Reading the interface of a minibinder for 5-formyltetrahydrofolate cyclo-ligase

The starting design is a 68-residue minibinder that lays its first strand alongside the last strand of its target, 5-formyltetrahydrofolate cyclo-ligase from Clostridiaceae.

Starting design: MREIEIIYRLENGGFLRLRFNPETRELPARADKPPVDRDELLELIAEALRLYDLDDVDIIVDGTFRVR

Target: MYKKTIRKDMLKIRNAFSEQEITQKSAVMWEILMQTDVYQKADIIFTYVSAHKEAKTTPFFDKIWHDGKKIAVPIIEENRNMDFVYLNDIAELTESKWGIAEPKRENSTIILPTEKSLFVVPALAIDKKGNRIGYGRGYYDTYFSKVNCGFKMGFLFSAQQLEEIEILQNTDAVLDGIVTEKAVTILS

A model of the two together, with the target as the first chain:
Amino acid sequence: MYKKTIRKDMLKIRNAFSEQEITQKSAVMWEILMQTDVYQKADIIFTYVSAHKEAKTTPFFDKIWHDGKKIAVPIIEENRNMDFVYLNDIAELTESKWGIAEPKRENSTIILPTEKSLFVVPALAIDKKGNRIGYGRGYYDTYFSKVNCGFKMGFLFSAQQLEEIEILQNTDAVLDGIVTEKAVTILS
Amino acid sequence: MREIEIIYRLENGGFLRLRFNPETRELPARADKPPVDRDELLELIAEALRLYDLDDVDIIVDGTFRVR
């Protein structure tokens, strides 16, 4: 299956959703995720900072902190590697050169996941086995090739699910579960 | 085969949890806020079975389910 074609098709589908639909679907996604043992046992949520028509994350950060959990968000280094740093307040986010909101680097410490870490991973498509298609920049695949710890949940709308994604490279990370507005599925 | 857990949000505001055990081939179905609409329950179970190609499955519905 052509990844480039799938990305284009999934972006069209997602971009057709209204802001209201995205907000409602995102709220349901977090509501179900927060009922899982994986979320409840997690100490740190490693999450992307949502933008554009992505399933929303940032409106739910206050609830995550209220649940007694820490939040880690991505930073993109000058060498284009991705790392994660703590976020203590939404106000710490500033827009980066790449259009991705990230914390100020002066007070940032790179953190590594543990067995009690939950990753909320963005994707344009995912199949029933946890294979995913991202935005084509390889940040998460590169990151997970170096750091293989924590529970990885794909976070996308149900319309972006596919029956099967043909795997062309063994370097792509396989997710441990899938969060959509219809259901959360945990694959063990 | 994998253990699969699926959690659906129900129309009544509760959650339906399905947990497939590949060793026993049982699929316990549990809801936290009875009563659960019977047609909704059956539809969600059928969807889960189809989506993950689960056959020869013993569906276990405990006594906490009440239908309207």

Binder residues Glu3, Glu5 and Ile7 form backbone hydrogen bonds with target Ser188, Ile186 and Val184. On one side, the binder's Ile7, Arg9, Phe15 and Arg17 meet a target helix bearing Glu31, Ile32 and Gln35. On the other, the binder's Leu51, Tyr52 and Asp53 gather around target Lys128.

Every structure and outcome here comes from computed predictions of the interface, and no affinity has been measured. Each round mutates the reference, meaning the best design so far, and is compared with it.

1. Q: Binder Ile6, on the first strand, grazes target Ala183, Val184 and Thr185, while Leu54 sits in a loop without lasting target contact. Would you keep the I6F, L54E variant or drop it?

A: Drop it; predicted binding suffers badly. The variant cannot be placed reliably on the target. A bulkier strand residue or a new loop charge could be responsible, and this round cannot separate them.

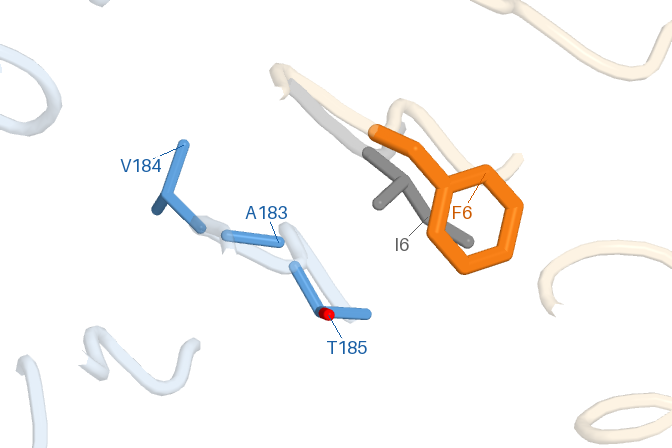
I6F beside target Ala183, Val184 and Thr185, with the old side chain gray, the new one orange and target residues blue. Each close-up shows one of several predicted models, with close polar atoms joined by dashes; the text follows the consensus of the predictions, so the two can differ.

2. Q: Binder Glu3, Glu5 and Ile7 make the strand pairing, Ile7 also touches target Ile32 and Thr36, and second-strand Arg17 hydrogen-bonds to target Gln35. Describe the change in predicted affinity resulting from E3I, E5D, I7V and R17F.

A: Predicted affinity rises, and this becomes the reference. The backbone bonds all survive. Val7 keeps Ile32 but gives up Thr36, and Phe17 lies against Gln35 without hydrogen bonding. Branched isoleucine and valine suit strands, which may help, but no single mutation can claim the gain.

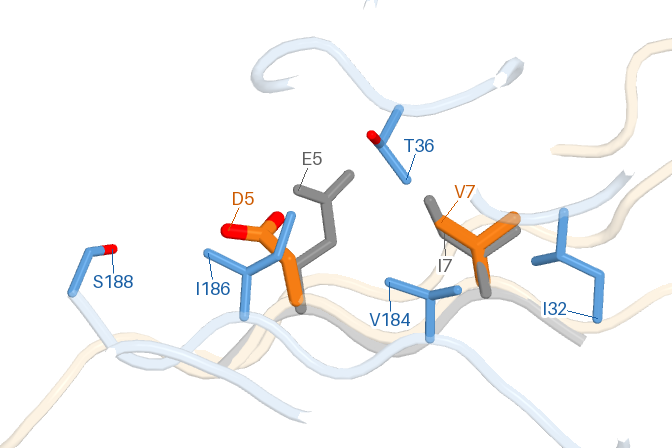
I7V and E5D with target Ile32, Thr36, Val184, Ile186 and Ser188.

3. Q: Binder Arg2 touches target Lys129, Leu187 and Ser188, Arg9 forms a salt bridge with target Glu31, Phe17 meets Gln35, and Leu51 bonds through its backbone to Lys128. What happens to affinity when R2E, R9D, F17S and L51R are introduced?

A: Predicted affinity falls steeply, and no trustworthy arrangement emerges. Repulsion is a plausible cause, since Asp9 would face acidic Glu31 and Arg51 would sit near basic Lys128.

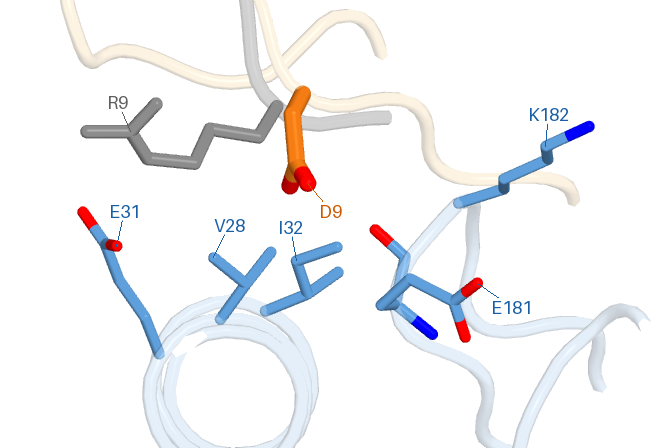
R9D laid onto the earlier design's pose, near target Val28, Glu31 and Ile32.

4. Q: Binder Arg2, just ahead of the first strand, hydrogen-bonds to the backbone of target Lys129 and leans on Leu187 and Ser188. Phe17 covers target Gln35. Would you keep or drop R2N with F17H?

A: Drop it; modelled binding is much weaker. Asn2 reaches only Ser188, and His17 has no lasting hold on the target. The smaller side chains probably leave both edges of the interface less well covered.

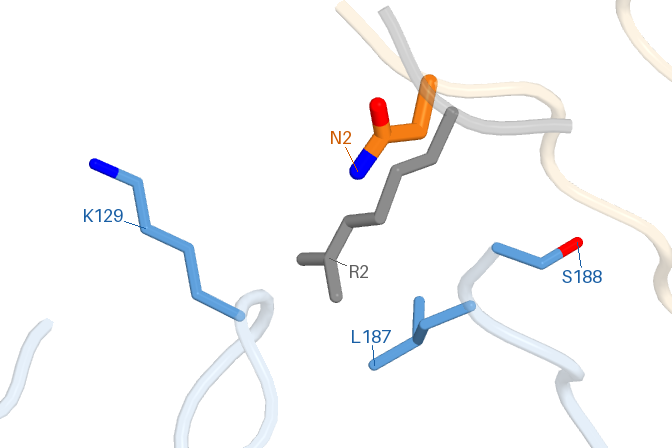
R2N with target Lys129, Leu187 and Ser188.

5. Q: Binder Asp5 pairs with the backbone of target Ile186, and second-strand Phe15 rests on target Glu31, Ile32 and Gln35. Describe the predicted effect of D5T and F15Y.

A: Predicted affinity falls sharply, leaving the binder's placement uncertain. Tyrosine's hydroxyl may be awkward to accommodate against the helix, though Thr5 could equally be the problem.

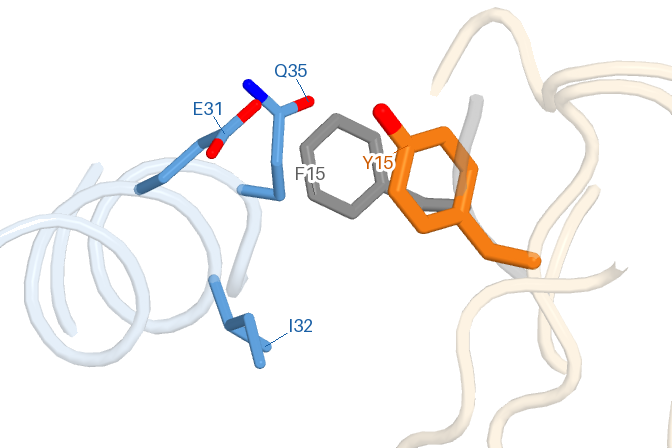
F15Y laid onto the earlier design's pose, beside target Glu31, Ile32 and Gln35.

6. Q: Binder Asp5 bonds to target Ile186, and Tyr8, further along the strand, lies against target Ala183. What happens to affinity with D5E and Y8Q?

A: Computed affinity falls a long way. Glu5 keeps the backbone bond and adds side-chain contact with Ile186, while Gln8 still touches Ala183. Binder Tyr52 gains a hydrogen bond to target Thr185 but no longer rests against Lys128. That shift, or losing the ring at position 8, may matter, but the contacts give no clear explanation.

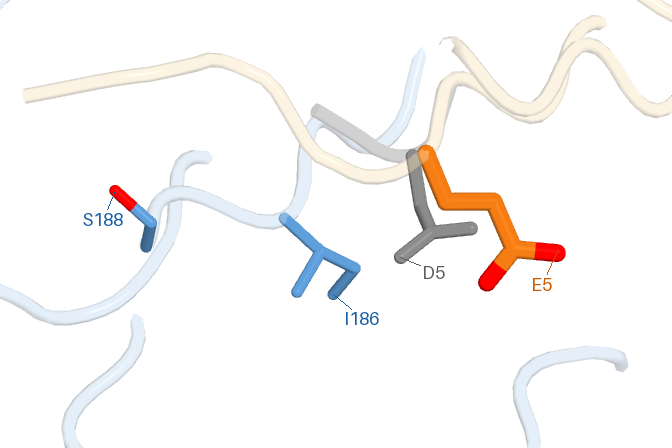
D5E with target Ile186 and Ser188.

7. Q: Binder Ile6 only brushes the target strand, while Arg9 touches target Ile32 and forms the salt bridge with Glu31. Would you keep or drop I6F with R9K?

A: Keep it; predicted binding improves, giving a new reference. Phe6 settles against target Thr185, Lys9 preserves arginine's contacts, and binder Tyr52 gains a hydrogen bond to the backbone of target Lys128. The ring may fill space that isoleucine left open. I6F also appeared in round 1, so that loss likely reflects L54E or the different background.

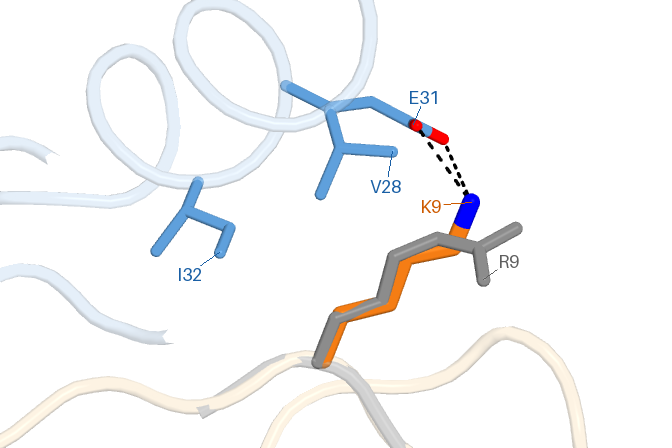
R9K with target Val28, Glu31 and Ile32.

8. Q: Binder Val7 pairs with target Val184 and touches Ile32. Tyr52, on the binder's helix, nestles among target Lys128, Thr185 and Leu187. Describe the predicted effect of V7A and Y52D.

A: Predicted affinity falls heavily, with no dependable binding position. Both mutations remove nonpolar bulk, and a charged aspartate is probably a poor substitute for a ring beside leucine.

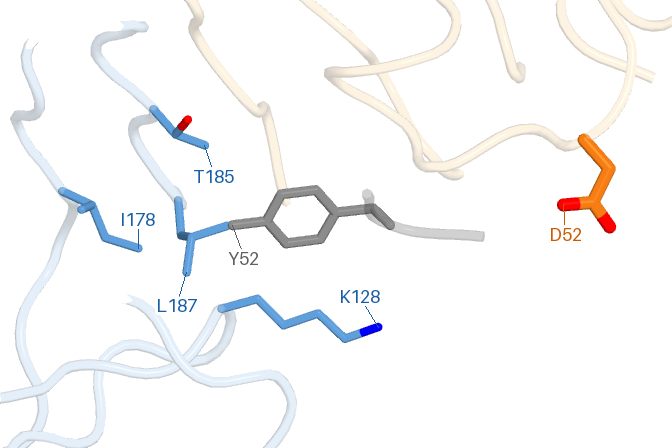
Y52D laid onto the earlier design's pose, with target Lys128, Ile178, Thr185 and Leu187.

9. Q: Binder Pro35, in the fourth strand, makes no persistent target contact, and helix residue Leu51 bonds through its backbone to target Lys128. What happens to affinity with P35T and L51A?

A: Predicted affinity rises, and the variant becomes the reference. Thr35 also stays off the target, and Ala51 merely skims Lys128, so the contacts do not explain the gain. Threonine suits strands better than proline and alanine suits helices, so the benefit may lie in the binder's own fold.

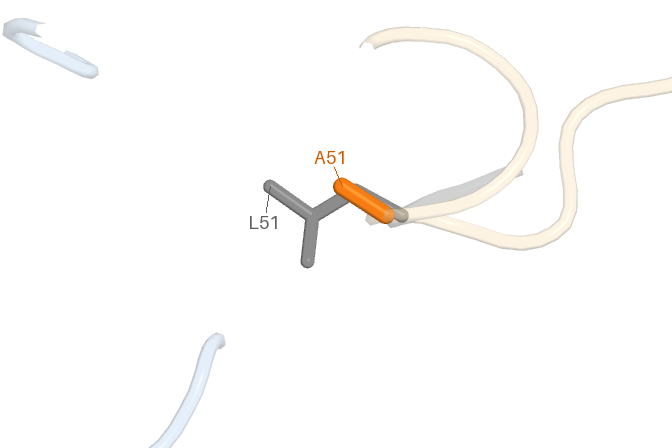
L51A, with no target residue close enough to be drawn.

10. Q: Binder Ala51 skims target Lys128, while Tyr52 hydrogen-bonds to that lysine's backbone and touches Thr185 and Leu187. Would you keep or drop A51L with Y52L?

A: Drop it; binding is predicted to suffer greatly. Leu51 hardly reaches Lys128, and Leu52 loses its hold. Binder Asp5 and Tyr8 pick up contacts, but the Asp53 salt bridge to target Lys128 goes, as do Ile4's contact with Leu187 and Lys9's with Ile32. Earlier references carried Leu51, so the missing tyrosine is the likelier cause.

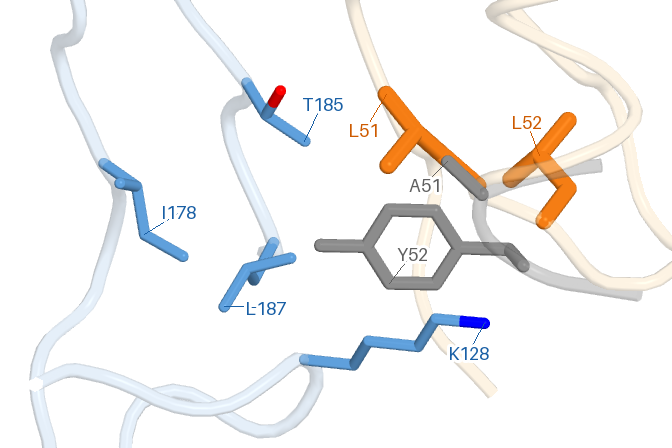
Y52L and A51L with target Lys128, Ile178, Thr185 and Leu187.

11. Q: Binder Ile3 pairs with the backbone of target Ser188, and Phe6 rests on target Thr185. Describe the predicted effect of I3L and F6H.

A: Predicted affinity falls markedly. His6 keeps Thr185 and adds a hydrogen bond to it, binder Asp5 touches target Ile186, and binder Arg19 gains a salt bridge to target Asp37. However, Leu3 loses the Ser188 pairing, and binder Arg2 and Ile4 let go of target Leu187. The loosened strand end seems to outweigh the additions.

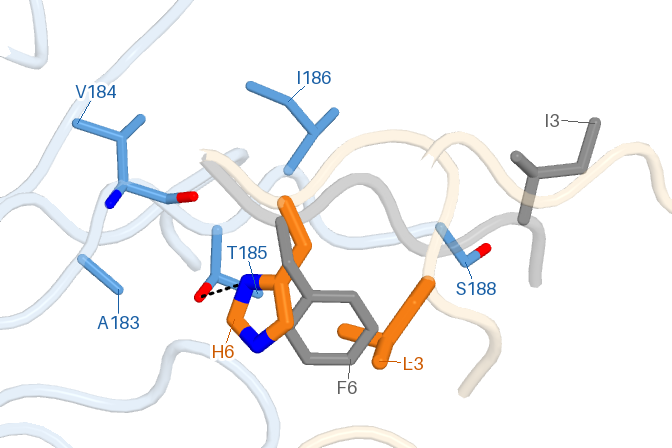
F6H and I3L with target Ala183 through Ile186 and Ser188.

12. Q: Binder Ile3 pairs with target Ser188, Lys9 and Phe15 hold the target helix at Glu31 and Ile32, and Tyr52 lies by target Lys128. What happens to affinity with I3V, K9I, F15G and Y52A?

A: Modelled affinity falls drastically, and the binder finds no convincing placement. Removing a positive charge and two aromatic rings probably weakens both flanks at once.

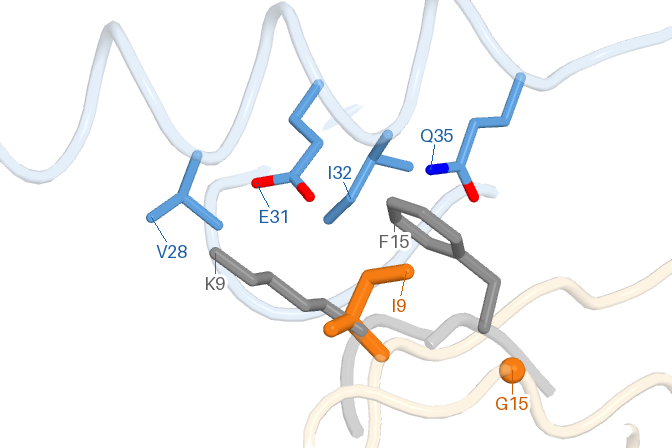
K9I and F15G with target Val28, Glu31, Ile32 and Gln35.

13. Q: Binder Glu11, in a loop, and Pro28, in the third strand, have no regular contact with the target. Would you keep or drop E11S with P28I?

A: Either way; predicted binding hardly shifts, and the reference stays. Neither new residue engages the target, which probably explains the indifference.

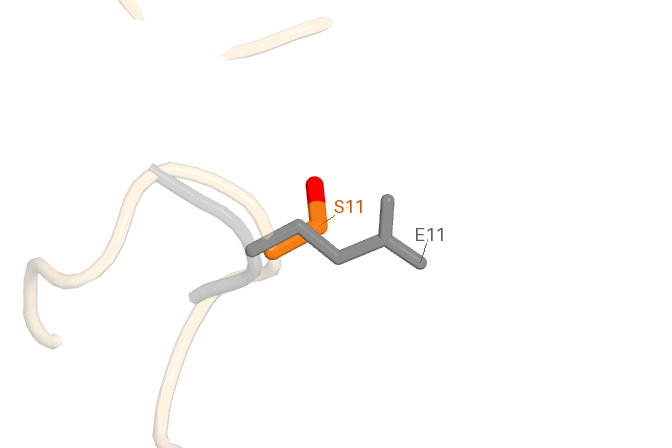
E11S, with no target residue near enough to be drawn.

14. Q: Binder Ile3, Asp5 and Val7 supply the strand pairing, Val7 also touches target Ile32, and Ala51 grazes target Lys128. Describe the predicted effect of I3Q, D5T, V7L and A51D.

A: Predicted affinity falls severely, with no reliable model of the complex. Backbone bonds depend on a strand's shape, and replacing all three pairing residues may disturb it.

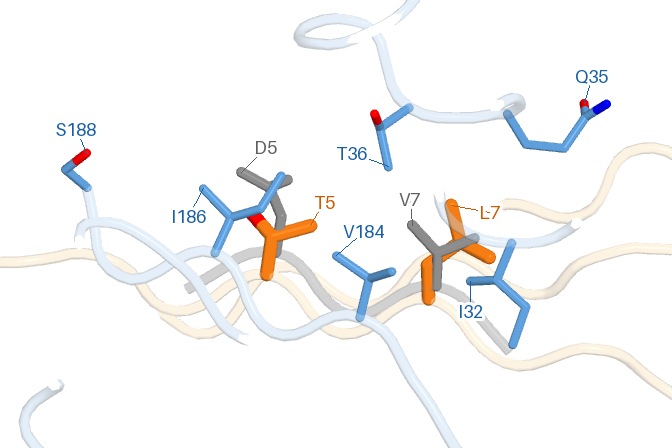
V7L and D5T with target Ile32, Gln35, Thr36, Val184, Ile186 and Ser188.

15. Q: Binder Asp5 pairs with target Ile186, whereas Leu41 in the helix, Leu54 in a loop and Ile59 in the fifth strand keep no hold on the target. What happens to affinity with D5E, L41M, L54A and I59R?

A: Computed affinity falls substantially. Glu5 keeps its bond, the other three stay off the target, and binder Ala51 gains a backbone bond to target Lys128. Yet binder Ile3, Ile4 and Asp53 lose target Ser188, Leu187 and Lys128, respectively. The altered nonpolar residues may support the fold, though D5E, shared with round 6, is also a suspect.

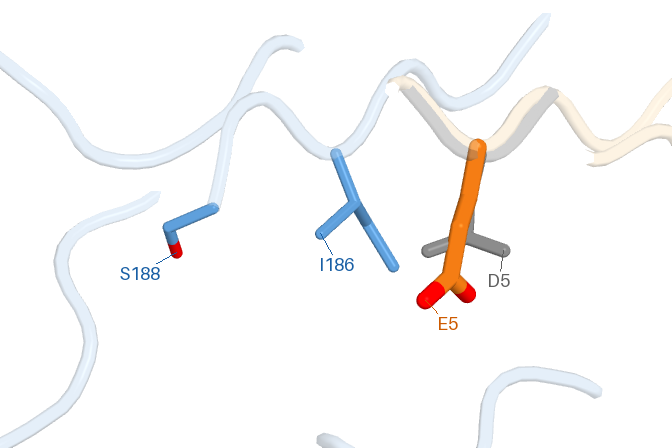
D5E beside target Ile186 and Ser188.

16. Q: Binder Asp5 and Val7 pair with the target strand, Val7 touches target Ile32, and Phe15 and Phe17 cover the target helix around Gln35. Would you keep or drop D5V, V7L, F15H and F17N?

A: Drop it; expected binding is far weaker, and the complex is unresolved. Exchanging both phenylalanines for polar residues likely uncovers the helix, although the strand mutations may contribute.

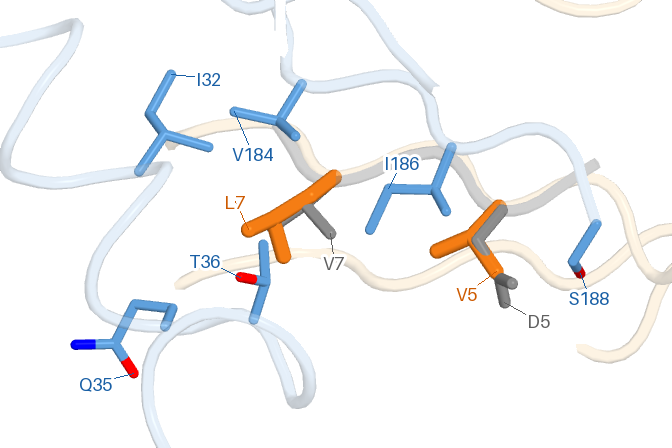
V7L and D5V laid onto the earlier design's pose, near target Ile32, Val184 and Ile186.

The best design overall comes from round 9 and carries E3I, E5D, I6F, I7V, R9K, R17F, P35T and L51A. Its interface is confidently modelled, and its predicted binding is far better than the start's.

Final design: MRIIDFVYKLENGGFLFLRFNPETRELPARADKPTVDRDELLELIAEALRAYDLDDVDIIVDGTFRVR

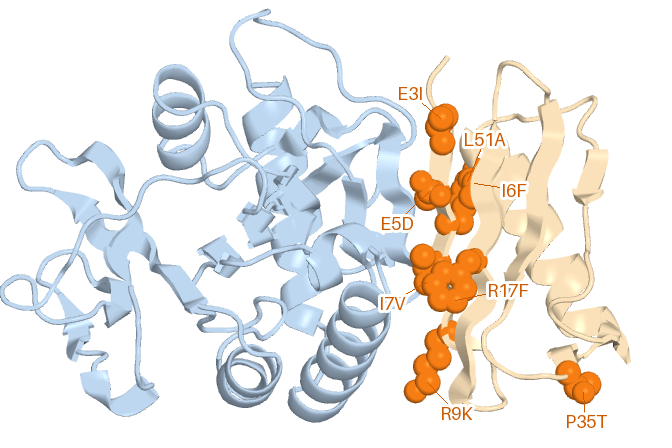
The whole final complex, with the target pale blue, the binder pale orange and side chains that differ from the start as orange spheres.

What does this target want? Because the mutations came in groups, single-position preferences remain inferences. The predictions favor a continuous strand pairing, with binder Ile3, Asp5 and Val7 bonded to target Ser188, Ile186 and Val184. Along that strand, they favor long Arg2 and nonpolar Ile4 against target Leu187, and rings at positions 6 and 8 against Thr185 and Ala183.

Facing the target helix, they favor a positive residue at binder position 9 for Glu31, and phenylalanines at 15 and 17 over Ile32 and Gln35. On the other flank, they favor Tyr52 among target Lys128, Thr185 and Leu187, with small Ala51 beside it and acidic Asp53 paired with Lys128, despite its closeness to target Glu163.

The predictions argue against reversing the charge at position 9, shrinking the interface rings or making them more polar, and gaining scattered contacts at the expense of the strand's end. They also counsel care with nonpolar residues such as binder Leu54, which may matter without touching the target.